How does a nanobody grip a surface made of helices and short loops, where polar side chains and exposed backbone lie among a few nonpolar groups? Water already satisfies the polar atoms, so a binder must replace the hydrogen bonds it displaces while also fitting the shape. Here that surface belongs to an HTH-like domain-containing protein from Pseudomonadota.

Target sequence: MNENEIYHRIQQALASAPRNRYTVELHLQMIKYADELEHITAKAFCEGTGLSQSLGTEFSKMRNLTRRLKAAGLNTDLL

Starting nanobody: EVQLVESGGGVVQPGGSLRLSCAASGFTISKVAMSWVRQAPGKGPEWVSSINSVNGYPLYADSVKGRFTISRDNSKNTLYLQMNSLRPEDTALYYCAKEFAPYSDFGYSSQGTLVTVSS

A model of the two together, with the target as the first chain:
């Protein structure tokens, strides 16, 4: 799946999330696609999704977290 | 300084149409995602639509799909929302926002533009 398709899927998921679960959905989407986006910069992620650049650090945190969650058994395909 | 000025609101009968405009200054709208958000009296903000900066791909809330069209004119640095088949539940203050942020940390807009759909 190319990066632009991933960005659009993230936007659709965020737009569909209830207001009180928006941040949870944001983190889940970052975790879901962490491996496919492993080589892009946090800046490129924010530009492609249209998210504030201030969320670049959050993307980096979720990408780092994903490796440990998968080692513990998380299946990102089921997210 | 970033400024967004909305216009084009008014009073219209159910089934009618309006086109909203959002004139942007202080940044280039083709380089960022842009959004429309509305707030009905006594309710919280509701995301309506966004347009992606890269390829202009639009996204819509289910409540407006098929009736509203987001677009932009990069030469005028202006975002648009064409609203067709308007319903009373579309009555709200409409404002545009910089970036894709449907619920939190809206780019502040000025006053918005009021749309009233009534008989």
């Amino acid at each position: 799946m190319n990066e632009n398709e991933i960005y659009h899927r993230i936007q659709q998921a965020l737009a569909s999330a209830p207001r009180n679960r928006y941040t949870v959905e944001l983190h889940l989407q970052m975790i879901k696609y962490a491996d496919e986006l492993e080589h892009i910069t946090a800046k490129a992620f924010c530009e492609g999704t249209g998210l504030s650049q201030s969320l670049g650090t959050e993307f980096s945190k979720m990408r780092n977290l994903t490796r440990r969650l998968k080692a513990a058994g998380l299946n990102t395909d089921l997210l | 300084e970033v400024q967004l000025v909305e216009s084009g609101g008014g009073v219209v009968q159910p089934g009618g149409s309006l086109r909203l405009s959002c004139a942007a200054s202080g940044f280039t709208i083709s380089k960022v995602a842009m959004s429309w958000v509305r707030q009905a009296p006594g309710k919280g903000p509701e995301w309506v639509s966004s347009i992606n900066s890269v390829n202009g791909y639009p996204l819509y809330a289910d409540s407006v799909k098929g009736r509203f069209t987001i677009s932009r004119d990069n030469s005028k640095n202006t975002l648009y929302l064409q609203m067709n088949s308007l319903r009373p539940e579309d009555t709200a203050l409409y404002y545009c926002a910089k970036e894709f942020a449907p619920y939190s940390d809206f780019g502040y807009s000025s006053q918005g533009t009021l749309v009233t759909v009534s008989s």

All structures and binding effects described here are computed, not measured. Residues are numbered sequentially along each chain, without an antibody numbering scheme. Each step mutates the working design, the best binder so far, and is judged against it.

## Step 1: F100H

Would F100H disrupt binding to the target? Yes, predicted binding weakens. Neither version has a reliable placement on the target, so contacts cannot explain why.

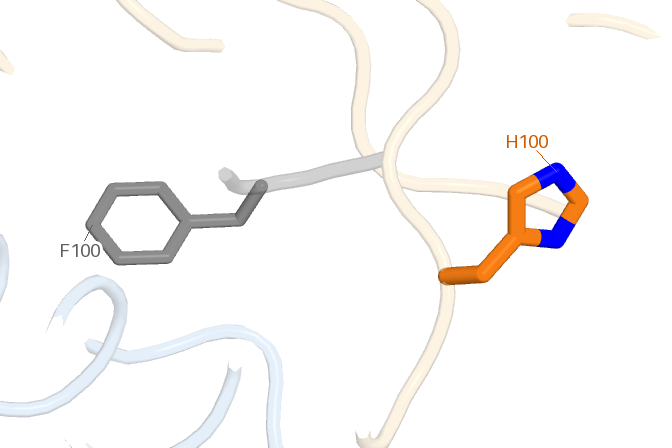
F100H, with the old binder laid onto the new pose, shows the old side chain in gray and the new in orange; target residues, blue elsewhere, are too distant to draw. Here and below, any dashes link polar atoms that lie close in one sampled model; a bond that most other predictions lack is treated as absent in the text.

## Step 2: L59F and F100L

What is the verdict on L59F with F100L? Detrimental, by prediction. The placement remains uncertain, and neither mutation can be blamed separately. The starting nanobody stays the working design.

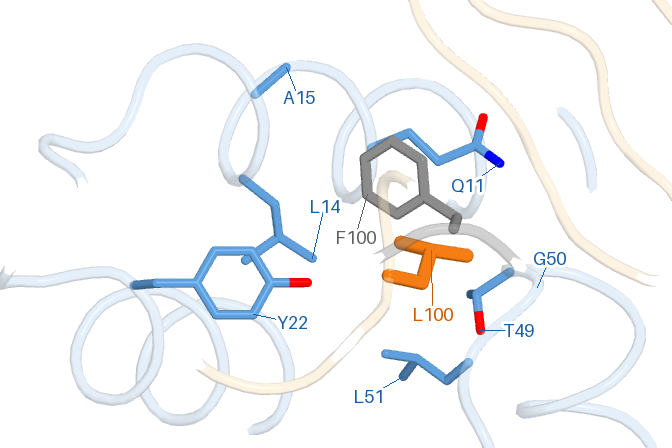
F100L near target Gln11, Leu14, Tyr22 and Gly50.

## Step 3: N55D and D105P

Does binding get worse or better with N55D and D105P? Far better, the prediction says. The binder now takes a definite position, with its Asp55 hydrogen-bonding to target His8. A carboxylate is a good acceptor for a histidine NH. Pro105 makes no lasting target contact, though it might stiffen its loop. The credit cannot be divided, and both mutations enter the working design.

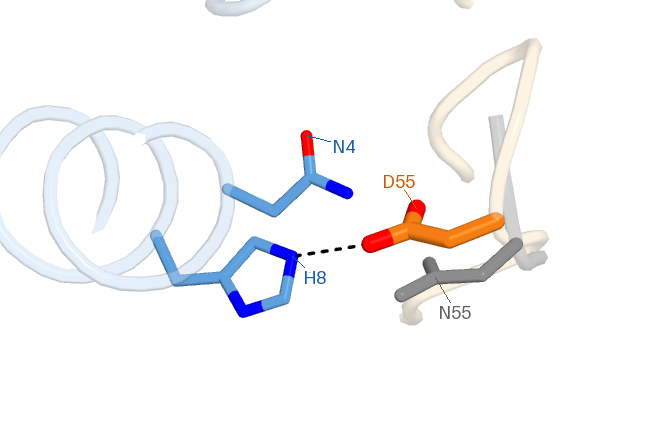
N55D beside target Asn4 and His8.

## Step 4: A33S and D55G

How is binding affected by A33S with D55G? Very negatively, as modelled. Binder Ala33 had rested against target Gly50 while Asp55 bonded to His8; now no convincing complex forms. Glycine has no side chain to keep that bond, though serine may share the blame.

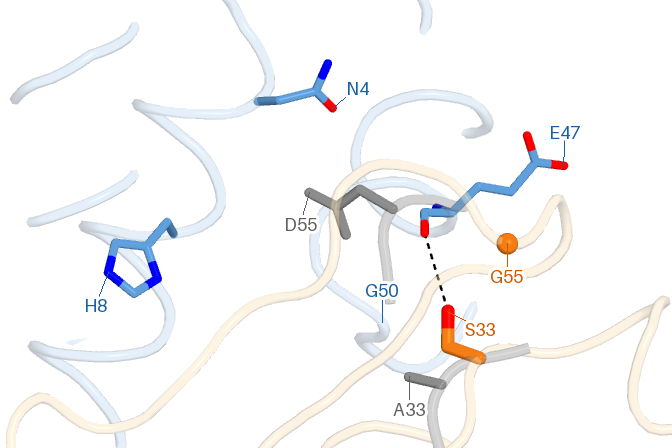
A33S and D55G with target Asn4, His8, Glu47 and Gly50.

## Step 5: D55N and F106G

Would D55N with F106G disrupt binding? Yes, predicted binding falls sharply, and the placement becomes uncertain. Asparagine removes the charge facing target His8. Binder Phe106 has no stable target contact, but glycine there could loosen the loop.

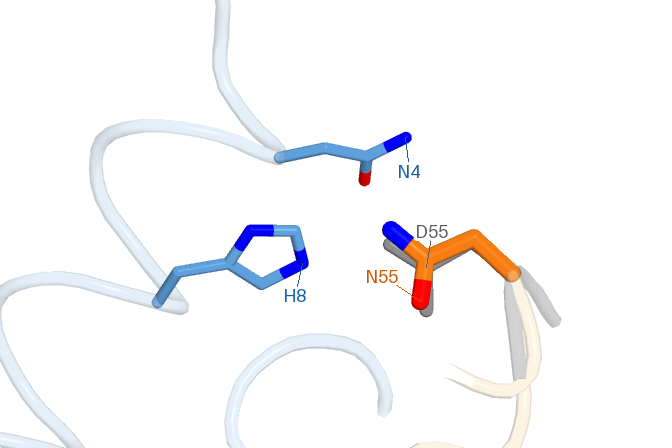
D55N near target Asn4 and His8, with the variant laid onto the earlier design's pose.

## Step 6: N52T and P105D

And the verdict on N52T with P105D? Strongly detrimental in the model. Binder Asn52 had hydrogen-bonded to target Gln11, whereas Pro105 had no consistent partner. The variant finds no dependable position, perhaps through losing that bond, loop stiffness, or both.

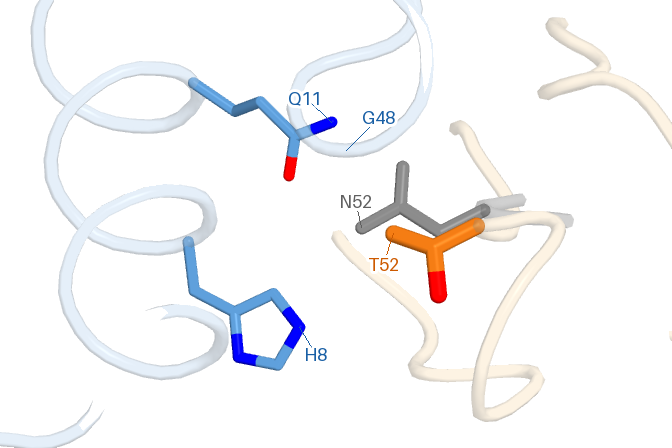
N52T with target His8, Gln11 and Gly48.

## Step 7: A33S

Is binding worse or better with A33S alone? Worse, the model suggests. Alanine's methyl group fits against target Gly50, while serine only grazes Gln11, Glu47, Thr49 and Gly50. Binder Asn52 gains a hydrogen bond to the target's Gly48 backbone, but that does not compensate. This spot seems to prefer a small nonpolar group to a hydroxyl.

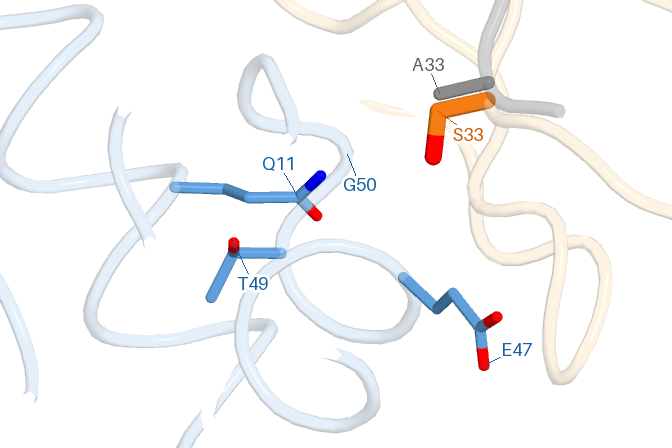
A33S among target Gln11, Glu47, Thr49 and Gly50.

## Step 8: S53I and Y103T

How do S53I and Y103T affect binding? Negatively, by prediction. Ile53 presses against target Glu47, which serine only brushed. Thr103 retains contact with target Arg19 and Tyr22 and bonds to Arg19 through its own backbone, but loses tyrosine's hydrogen bond to the Ala17 backbone and its contact with Pro18. Those losses may outweigh the gains, which include binder Pro102 reaching target Leu14.

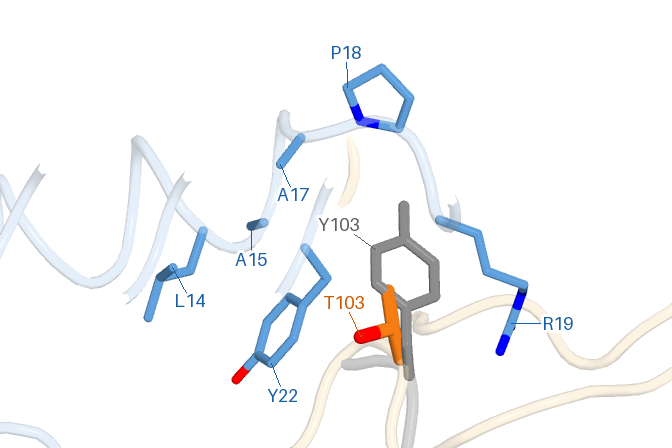
Y103T beside target Ala17, Pro18, Arg19 and Tyr22.

## Step 9: N52Q and Y103M

Would N52Q with Y103M disrupt binding? Yes, a large loss is predicted. Gln52 keeps the bond to target Gln11 and adds one to the Gly48 backbone, and binder Pro102 again meets Leu14. However, Met103 holds only target Arg19 and Tyr22, giving up Ala17 and Pro18, and binder Asp55 loses its bond to His8. New contacts apparently cannot stand in for these.

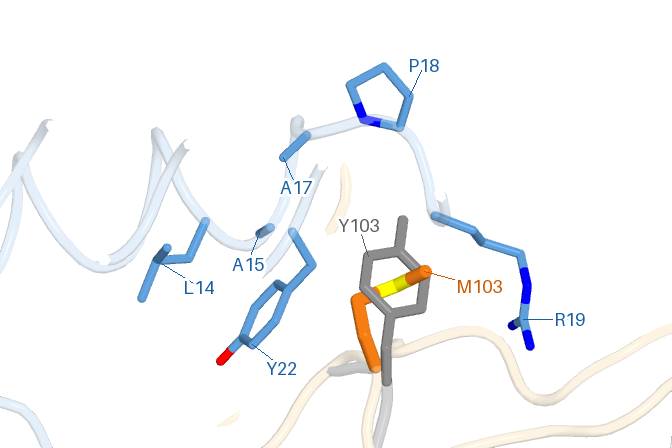
Y103M beside target Ala17, Pro18, Arg19 and Tyr22.

## Step 10: V32Y and D55N

What is the verdict on V32Y with D55N? Highly detrimental, as computed, with no trustworthy placement. Binder Val32 has no regular target contact, although a bulky tyrosine could crowd its neighbours. Changing the partner of target His8 is again a suspect.

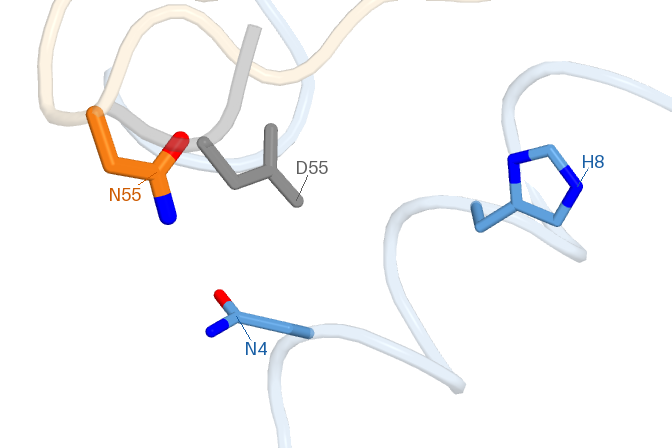
D55N facing target Asn4 and His8.

## Step 11: N52T

Can you tell whether binding gets worse or better with N52T alone? Much worse, the model predicts. The binder loses its defined position even with Pro105 retained. Threonine is shorter and branched, and probably cannot reproduce asparagine's hydrogen bond to target Gln11.

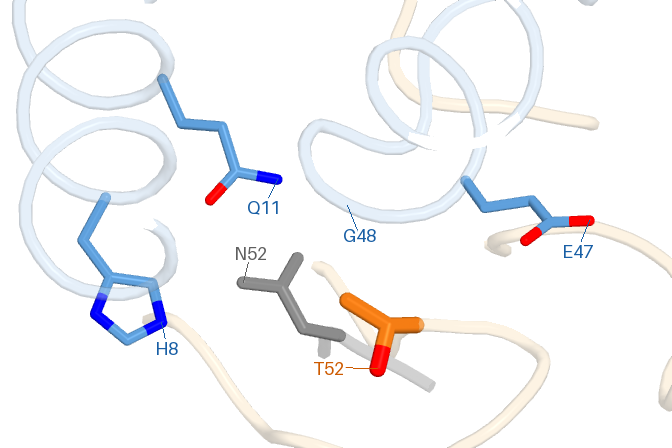
N52T near target His8, Gln11, Glu47 and Gly48.

## Step 12: A33S and D55N

How does binding respond to A33S with D55N? Very negatively, by prediction. The binder residues facing target Gly50 and His8 both change, and no clear complex remains. A33S alone cost less and kept its placement, so this comparison implicates D55N. A neutral amide seems a poor substitute for the carboxylate.

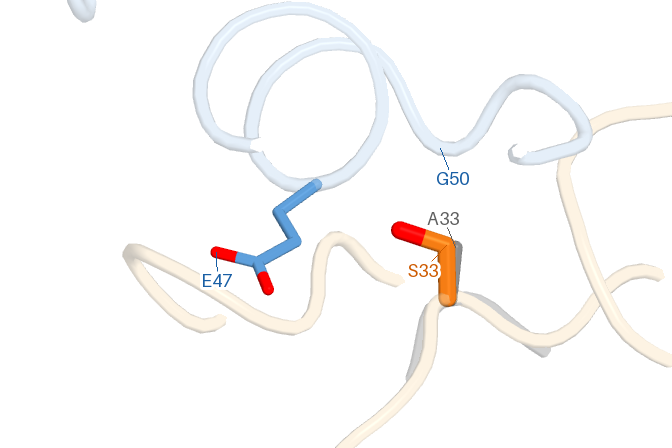
A33S beside target Glu47 and Gly50.

## Step 13: F100A

Would F100A disrupt binding? Yes, severely in the model. Binder Phe100 nestles against target Gln11, Leu14 and Gly50, and forms a backbone-to-backbone hydrogen bond with Gly50. Alanine has the same backbone atoms, yet the variant has no reliable position. The ring's packing probably holds that backbone in place.

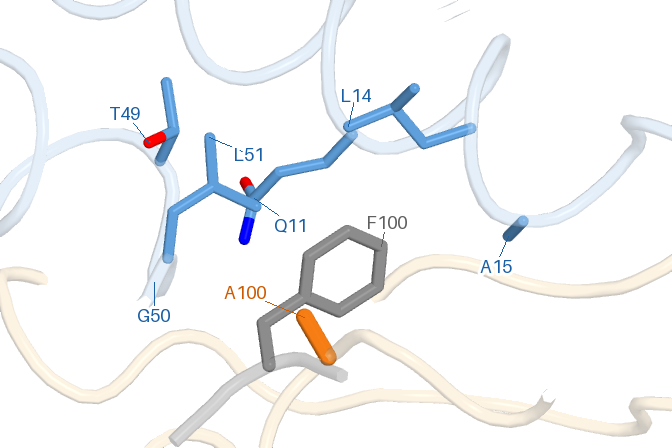
F100A among target Gln11, Leu14, Ala15 and Gly50.

## Step 14: D55N and P102G

The verdict on D55N with P102G? Strongly detrimental, by prediction, and the placement is again unclear. Besides altering the partner of target His8, this removes the proline ring lying against target Tyr22 and probably makes the loop more flexible. Glycine's own cost cannot be separated out.

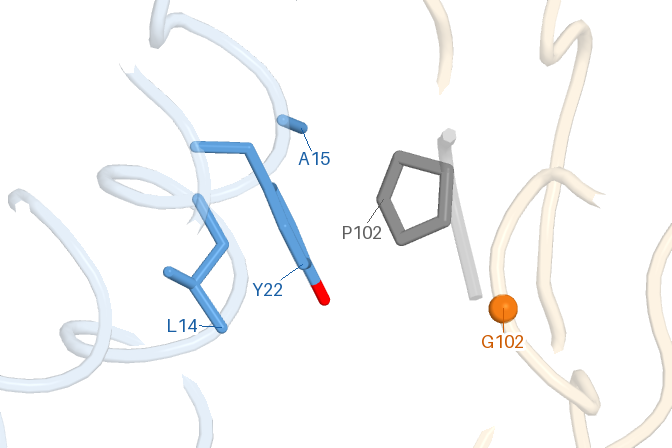
P102G near target Leu14, Ala15 and Tyr22, with the variant laid onto the earlier design's pose.

## Step 15: Y57V

Does Y57V make binding worse or better? Worse is the expectation. Both side chains lie against target His8, so the contacts alone do not explain the loss. A flat aromatic ring may cover histidine better than valine can.

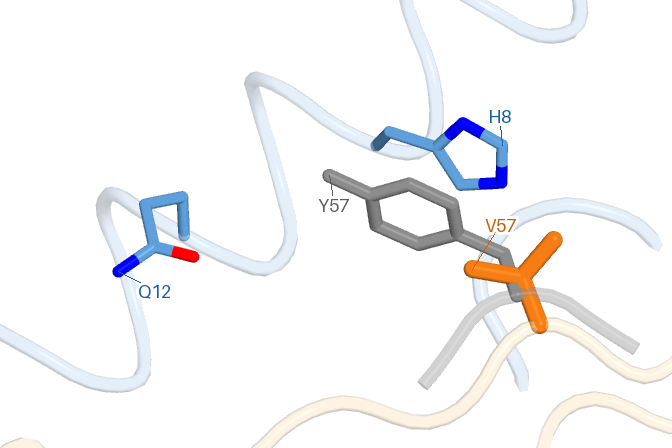
Y57V with target His8 and Gln12.

## Step 16: F100Q and Y103I

How is binding affected by F100Q with Y103I? Very negatively, as computed. The binder gives up two rings, one against target Gln11, Leu14 and Gly50, the other against Pro18, Arg19 and Tyr22, and no longer settles convincingly. Polar glutamine likely packs poorly, and isoleucine has no hydroxyl to offer the target's Ala17 backbone.

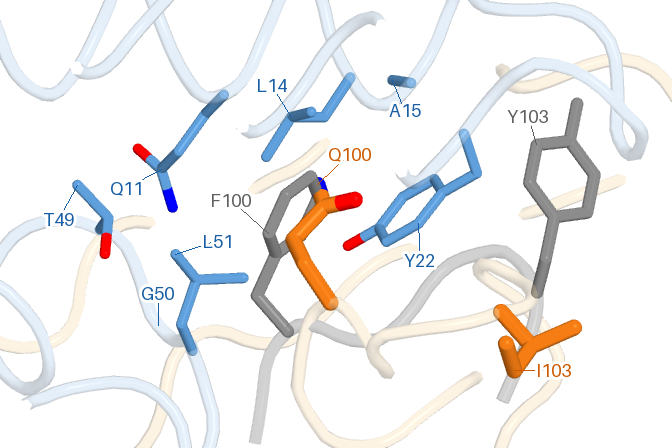
F100Q and Y103I with target Gln11, Leu14, Tyr22 and Gly50.

## Step 17: I29F

Would I29F disrupt binding? No, it enhances predicted binding and joins the working design. Neither side chain keeps a steady contact with the target, so direct contacts do not explain the gain. Phenylalanine might support the binder's own loop better.

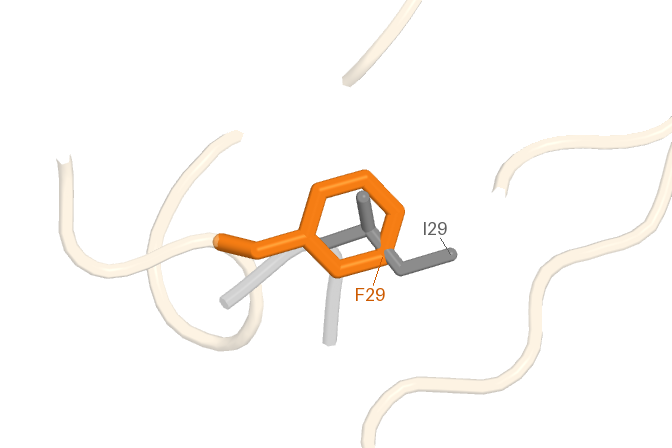
I29F, with no target residue close enough to be drawn.

## What the predictions favor

The best design carries I29F, N55D and D105P. It is predicted to bind far better than the starting nanobody, with a confidently modelled interface.

Final sequence: EVQLVESGGGVVQPGGSLRLSCAASGFTFSKVAMSWVRQAPGKGPEWVSSINSVDGYPLYADSVKGRFTISRDNSKNTLYLQMNSLRPEDTALYYCAKEFAPYSPFGYSSQGTLVTVSS

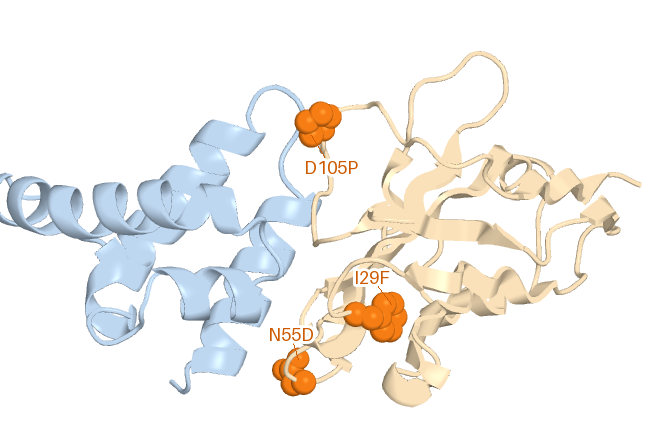
The whole final complex, with the target pale blue, the binder pale orange and the side chains that differ from the start as orange spheres.

Along the target's first helix, the predictions favor well-matched polar partners: the binder's Asp55 carboxylate for His8 and its Asn52 amide for Gln11. In the final model, binder Tyr57 covers His8 and bonds to Gln12, Leu59 lies against Gln11 and Gln12, and Trp47 meets Ala15.

Toward the target's loops, they favor rings and a close fit. Binder Phe100 spans Gln11, Leu14 and Gly50, and small Ala33 also sits against Gly50. Binder Pro102 and Tyr103 both meet Tyr22, with the tyrosine also bonding to the Ala17 backbone, though neither was changed alone. Binder Glu99 touches Ser52 but is untested. Phe29 is favored without steady target contact, while Pro105's separate value is unknown.

The changes to avoid are neutralizing Asp55, putting threonine at 52, adding a hydroxyl at 33, and shrinking the aromatic side chains at 57, 100 and probably 103, even when new contacts appear in exchange.